# Reading an antibody interface, edit by edit

The starting design is an antibody Fv that sits across helices and a short loop of a core-binding (CB) domain-containing protein from Rhizobiaceae. VH lies mainly against the helices, while VL gathers around the loop.

Target: MTLGELADRYRLELQDESVGVRKSWEEMFRYTFRHYSAETELNSFDLDALSDRMLSADMNPRIVEGYTKRWLDLLEWARST

Starting design: VH: QVQLQESGPGLVKPSETLSLTCTVSGFSVGDGYHHWVRQAPGKGLEWLGVIYAGGLISYNTPFTSRLTISVDTSKNQFSLKLSSVTAADTAVYYCARSTEDEPPHWGQGTLVTVSS VL: EIVLTQSPDFQSVTPKEKVTITCRASQSVSKYLHWYQQKPDQSPKLLIKHASQLVSGIPSRFSGSGSGTDFTLTINSLEAEDAATYYCQQNIDESRTFGQGTKLEIK

All structures and outcomes here come from computation, and none has been tested at the bench. Numbering is sequential along each chain.

VH Tyr33 and Tyr52 rest against target Met59, while VH Asp31, Glu100 and Asp101 pair with target Arg34 or Arg53. VL His34, Asn91 and Arg96 hydrogen-bond to target Asp58 in the loop. Each step is compared with the best design so far, the template.

## 1. VH p.Ser58Trp/p.Glu100Ile

Is the VH p.Ser58Trp/p.Glu100Ile variant worth pursuing for binding? No, it is predicted to bind far worse. In the template, VH Glu100 hydrogen-bonds to target Tyr31 and His35 and forms a salt bridge with target Arg34, while VH Ser58 grazes target Ile63. Isoleucine cannot supply those polar bonds, but the bulky tryptophan may share the blame, and the variant cannot be placed reliably.

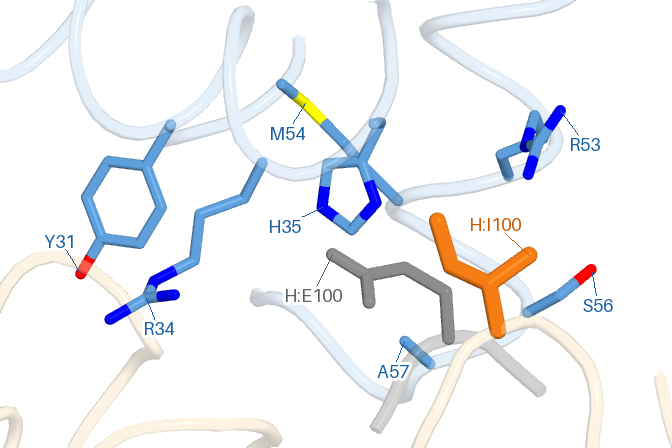
VH p.Glu100Ile near target Tyr31, Arg34, His35 and Arg53, with the old side chain gray, the new one orange and target residues blue. These views use one predicted model apiece and draw its polar contacts as dashes; the text counts only contacts that most of the models share.

## 2. VL p.Tyr32Ile

Assume VL p.Tyr32Ile is introduced. Is binding predicted to drop? Yes, steeply. VL Tyr32 lies against target Pro61, and aromatic rings make good partners for proline. A branched isoleucine probably cannot replace that flat face, though no dependable pose emerges to show it.

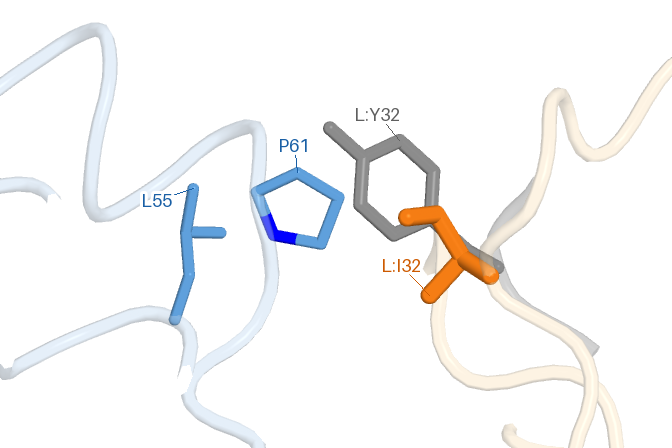
VL p.Tyr32Ile overlaid on the earlier pose, beside target Leu55 and Pro61.

## 3. VH p.Gly54Ala/p.Glu100Arg

Does the VH p.Gly54Ala/p.Glu100Arg variant bind the target more tightly than the template? No; predicted binding is far weaker. The template's VH Gly54 backbone hydrogen-bonds to target Arg30, and a methyl group could disturb that fit. Arginine at VH 100 would bring positive charge toward target Arg34 and Arg53. Either could hurt, and the variant's placement is uncertain.

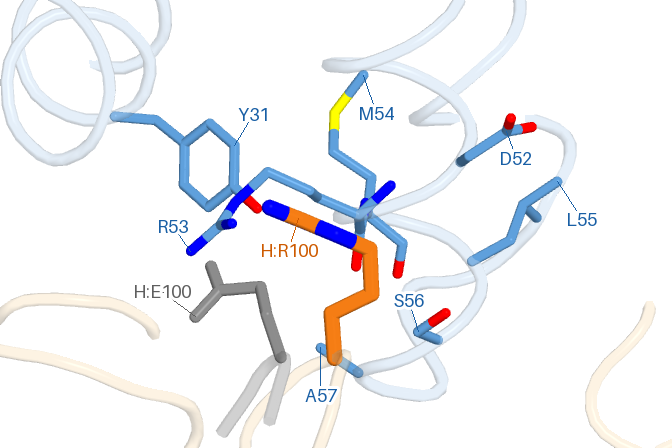
VH p.Glu100Arg overlaid on the earlier pose, near target Tyr31, Arg53 and Ala57.

## 4. VH p.Ser98Val

Does VH p.Ser98Val reduce affinity for the target? No, it raises the predicted affinity. Serine hardly reaches target Ala57, whereas valine packs against it, plausibly because its methyl groups suit that small nonpolar side chain. Elsewhere, VL Lys49 gains a hydrogen bond to the backbone of target Ser56, and VL His50 meets target Leu55. The edit joins the template.

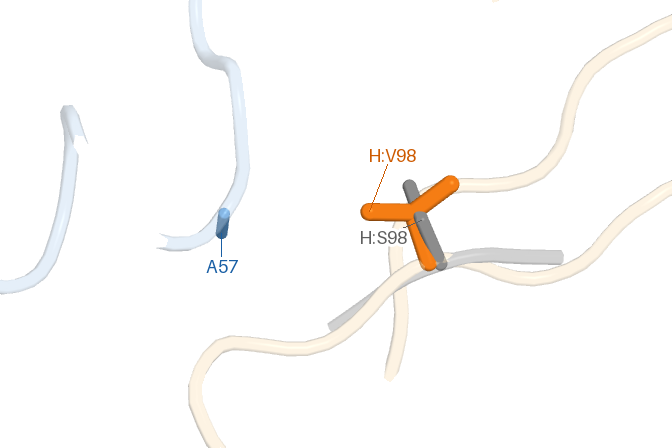
VH p.Ser98Val beside target Ala57.

## 5. VL p.Gln53Glu/p.Glu94Leu

Is VL p.Gln53Glu/p.Glu94Leu likely to harm binding? No, it is predicted to be beneficial, and both edits carry forward. VL Glu94 only brushes target Asn60 and Ile63; leucine settles against both, and VL Asn91 adds packing with that same asparagine. VL 53 has no lasting target contact before or after. A hydrophobic partner for target Ile63 is the likelier explanation, although neither edit is tested alone.

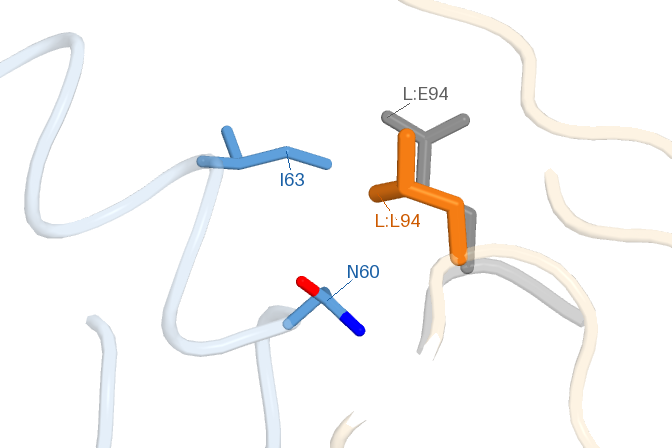
VL p.Glu94Leu beside target Asn60 and Ile63.

## 6. VH p.Tyr33Asp

Is VH p.Tyr33Asp harmful or helpful to the complex? Very harmful, by prediction. VH Tyr33 hydrogen-bonds to target Tyr31 and covers a patch formed by target Tyr31, Ala57 and Met59. The variant has no trustworthy pose, but a short, charged aspartate presumably suits this largely nonpolar surface poorly.

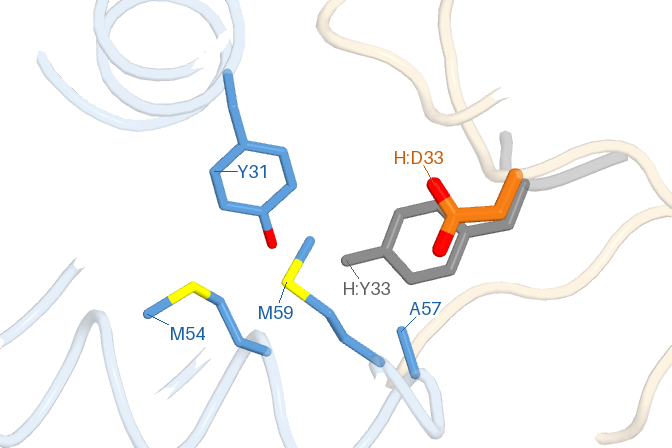
VH p.Tyr33Asp overlaid on the earlier pose, near target Tyr31, Ala57 and Met59.

## 7. VH p.Leu56Ala/p.Glu100Pro

Is VH p.Leu56Ala/p.Glu100Pro worth pursuing? No, its computed binding is far worse. VH Leu56 leans on target Glu27 and Ile63, whereas alanine merely skims target Glu27 and Tyr67. Proline at VH 100 still touches target Ala57 but loses the hydrogen bonds to target Tyr31 and His35 and the packing with target Arg53. Both losses may contribute.

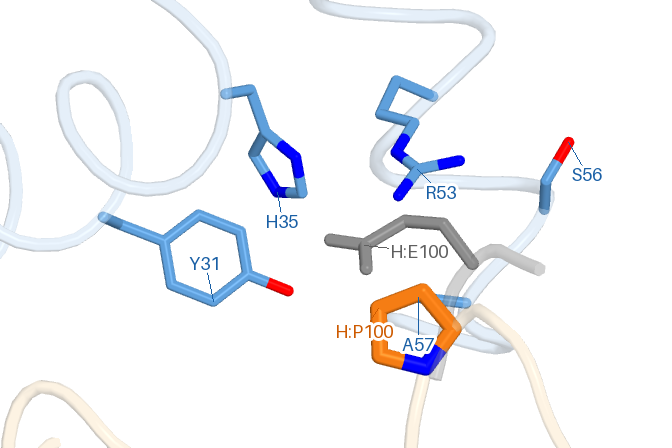
VH p.Glu100Pro near target Tyr31, His35, Arg53 and Ala57.

## 8. VH p.Glu100Gln

Suppose we introduce VH p.Glu100Gln alone. Is binding predicted to drop? Yes, by a large margin. The Fv adopts a different pose, in which glutamine leaves glutamate's partners, touches target Met59 and makes a backbone-to-backbone hydrogen bond with target Asp58. Since the two side chains are nearly the same size, the carboxylate itself seems to matter, perhaps as a charged hydrogen-bond acceptor near the target's arginines.

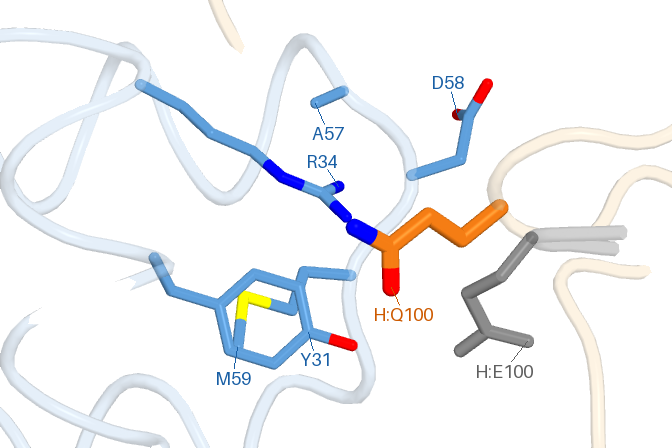
VH p.Glu100Gln near target Tyr31, Asp58 and Met59, with the earlier binder overlaid on the new pose.

## 9. VH p.Val98Trp / VL p.Asn91Tyr

Does VH p.Val98Trp / VL p.Asn91Tyr give tighter binding than the template? No; modelled binding is much weaker. VL Asn91 makes a network of hydrogen bonds with target Asp58 and Asn60. Tyrosine keeps the backbone bond to target Asn60, but only packs against target Asp58, bonding instead to the backbone of target Leu55. VH Trp98 reaches target Ala57 and Asp58.

Other contacts shift: VH His35 gains a hydrogen bond to target Asp58, for example, while VH Leu56 leaves target Glu27. Two larger rings may crowd the loop, and the new contacts apparently do not repay the lost ones.

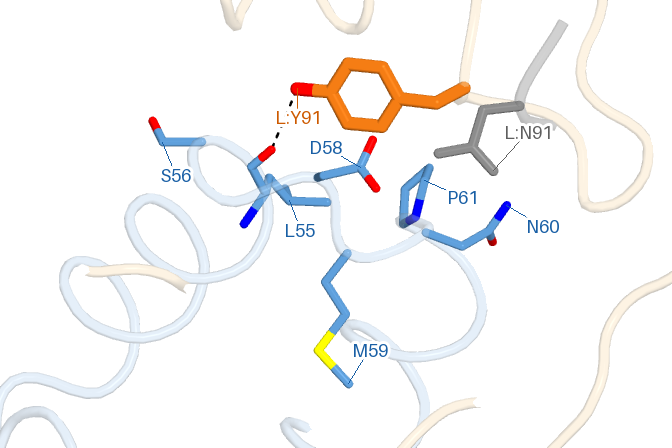
VL p.Asn91Tyr near target Leu55, Asp58 and Asn60.

## 10. VL p.Leu94Asn/p.Arg96Tyr

Does VL p.Leu94Asn/p.Arg96Tyr reduce affinity? Yes, predicted affinity falls sharply. In the template, VL Leu94 rests on target Asn60 and Ile63, and VL Arg96 holds target Asp58 through a salt bridge and a hydrogen bond to its backbone. Removing both a hydrophobic contact and a complementary charge plausibly explains the fall, but their shares are unknown and the new pose is unreliable.

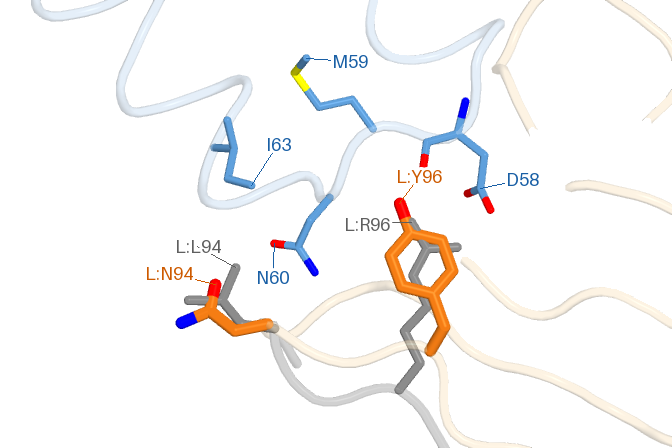
VL p.Leu94Asn/p.Arg96Tyr overlaid on the earlier pose, near target Asp58, Asn60 and Ile63.

## 11. VH p.Tyr33His / VL p.Ile92Tyr

Is VH p.Tyr33His / VL p.Ile92Tyr likely to harm binding? No, it is expected to help, and both edits enter the template. Histidine keeps a ring against target Tyr31, Ala57 and Met59, without tyrosine's hydrogen bond. At VL 92, backbone hydrogen bonds to target Asn60 and Arg62 give way to glancing contacts. These changes do not explain the gain, though together with step 6 they suggest that the ring at VH 33 matters more than the hydroxyl.

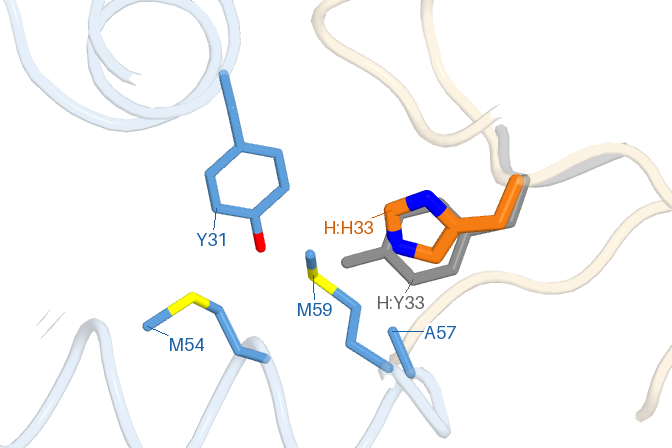
VH p.Tyr33His near target Tyr31, Ala57 and Met59.

## 12. VH p.Asp31Glu

Is VH p.Asp31Glu harmful or helpful to the complex? Neither; it is predicted to be roughly neutral, and the template stands. Aspartate forms a salt bridge with target Arg34, which the longer glutamate scarcely contacts. Perhaps that bridge contributes little, or a negative charge nearby is enough.

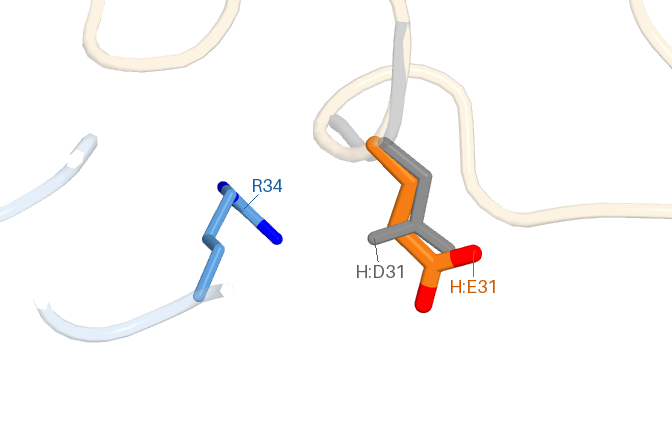
VH p.Asp31Glu beside target Arg34.

## 13. VH p.Ala53Met / VL p.Glu53Gln

Is VH p.Ala53Met / VL p.Glu53Gln worth pursuing? Not for binding, which is predicted to be about the same, so neither edit is kept. VH Ala53 touches target Tyr31, and methionine extends to target Arg34 as well. However, VH Val98 loses its packing with target Ala57, possibly offsetting this. VL 53, back to its starting glutamine, still has no steady partner on the target.

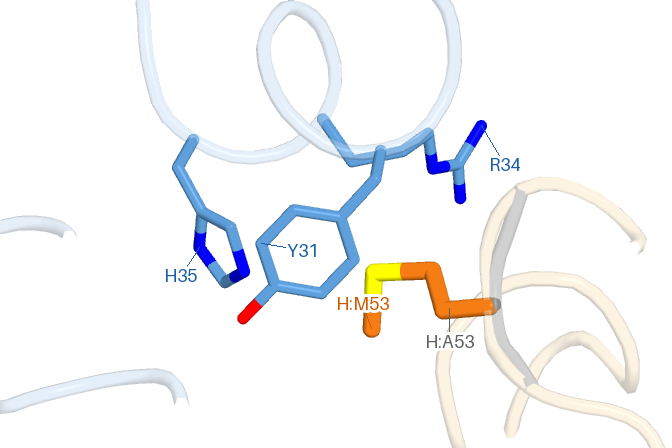
VH p.Ala53Met near target Tyr31, Arg34 and His35.

## 14. VH p.Thr99Trp

Assume VH p.Thr99Trp is introduced. Is binding predicted to drop? No, it is predicted to stay about level, and the template keeps threonine. VH Thr99 grazes target Ser56 and Ala57, whereas tryptophan lies against target Tyr31, Arg34 and His35. Neighbouring VH Glu100 meanwhile loses its packing with target Ser56 and Ala57, so the edit may simply trade one surface for another.

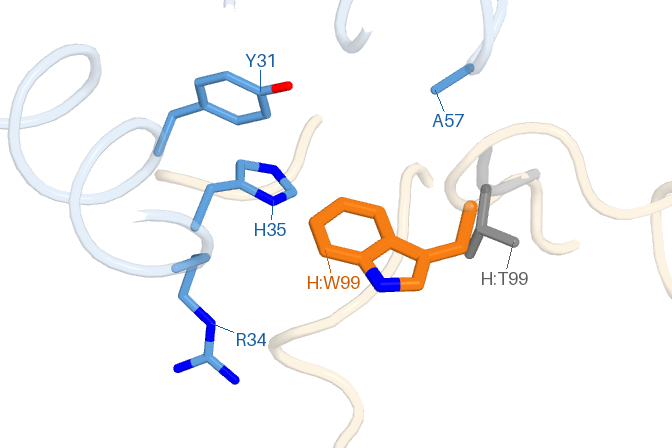
VH p.Thr99Trp near target Tyr31, Arg34, His35 and Ala57.

## 15. VH p.Gly54Tyr / VL p.Tyr32Leu

Does VH p.Gly54Tyr / VL p.Tyr32Leu give tighter binding than the template? No; predicted binding is far weaker, with no convincing pose. Tyrosine adds bulk where the VH Gly54 backbone bonds to target Arg30, and leucine removes the VL ring facing target Pro61. The second change echoes step 2, but either could be responsible.

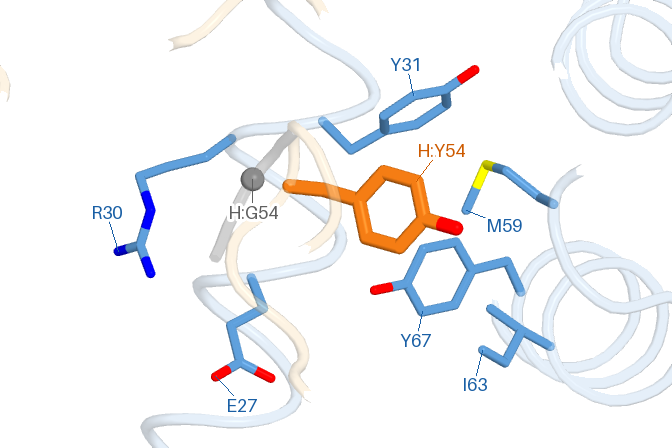
VH p.Gly54Tyr overlaid on the earlier pose, near target Glu27, Arg30 and Tyr31.

## What does this target want?

The best design carries VH p.Tyr33His/p.Ser98Val and VL p.Gln53Glu/p.Ile92Tyr/p.Glu94Leu. It is predicted to bind far better than the start, with a confidently modelled interface.

Final design: VH: QVQLQESGPGLVKPSETLSLTCTVSGFSVGDGHHHWVRQAPGKGLEWLGVIYAGGLISYNTPFTSRLTISVDTSKNQFSLKLSSVTAADTAVYYCARVTEDEPPHWGQGTLVTVSS VL: EIVLTQSPDFQSVTPKEKVTITCRASQSVSKYLHWYQQKPDQSPKLLIKHASELVSGIPSRFSGSGSGTDFTLTINSLEAEDAATYYCQQNYDLSRTFGQGTKLEIK

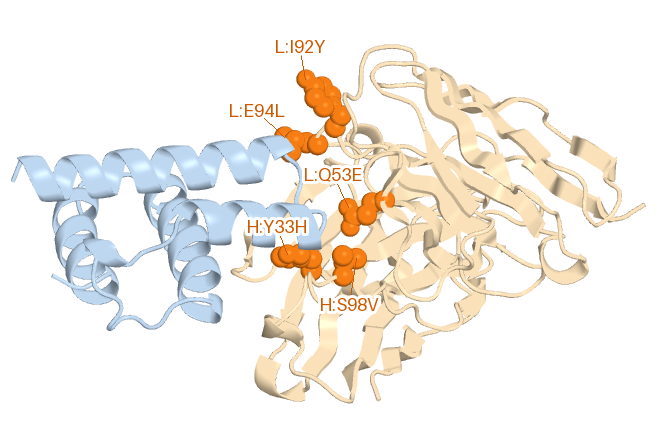
The whole final complex, with the target pale blue, the binder pale orange and side chains that differ from the start as orange spheres.

The predictions favor polar partners for the target's Asp58 and Asn60, supplied by VL His34, Asn91 and Arg96. Around them, they favor rings at VH 33, against target Tyr31, Ala57 and Met59, and at VL 32, against target Pro61. Modest hydrophobic side chains suit VH 98 beside target Ala57 and probably VL 94 beside target Ile63. Glutamate is preferred at VH 100, where it finally forms a salt bridge with target Arg53.

The predictions discourage replacing that glutamate, putting aspartate at VH 33, or making VL 32 aliphatic. Paired edits also caution, less conclusively, against enlarging VH Gly54, trimming VH Leu56, removing VL Arg96 or crowding the loop with large rings. Extra bulk at VH 53 or 99 brings no predicted benefit.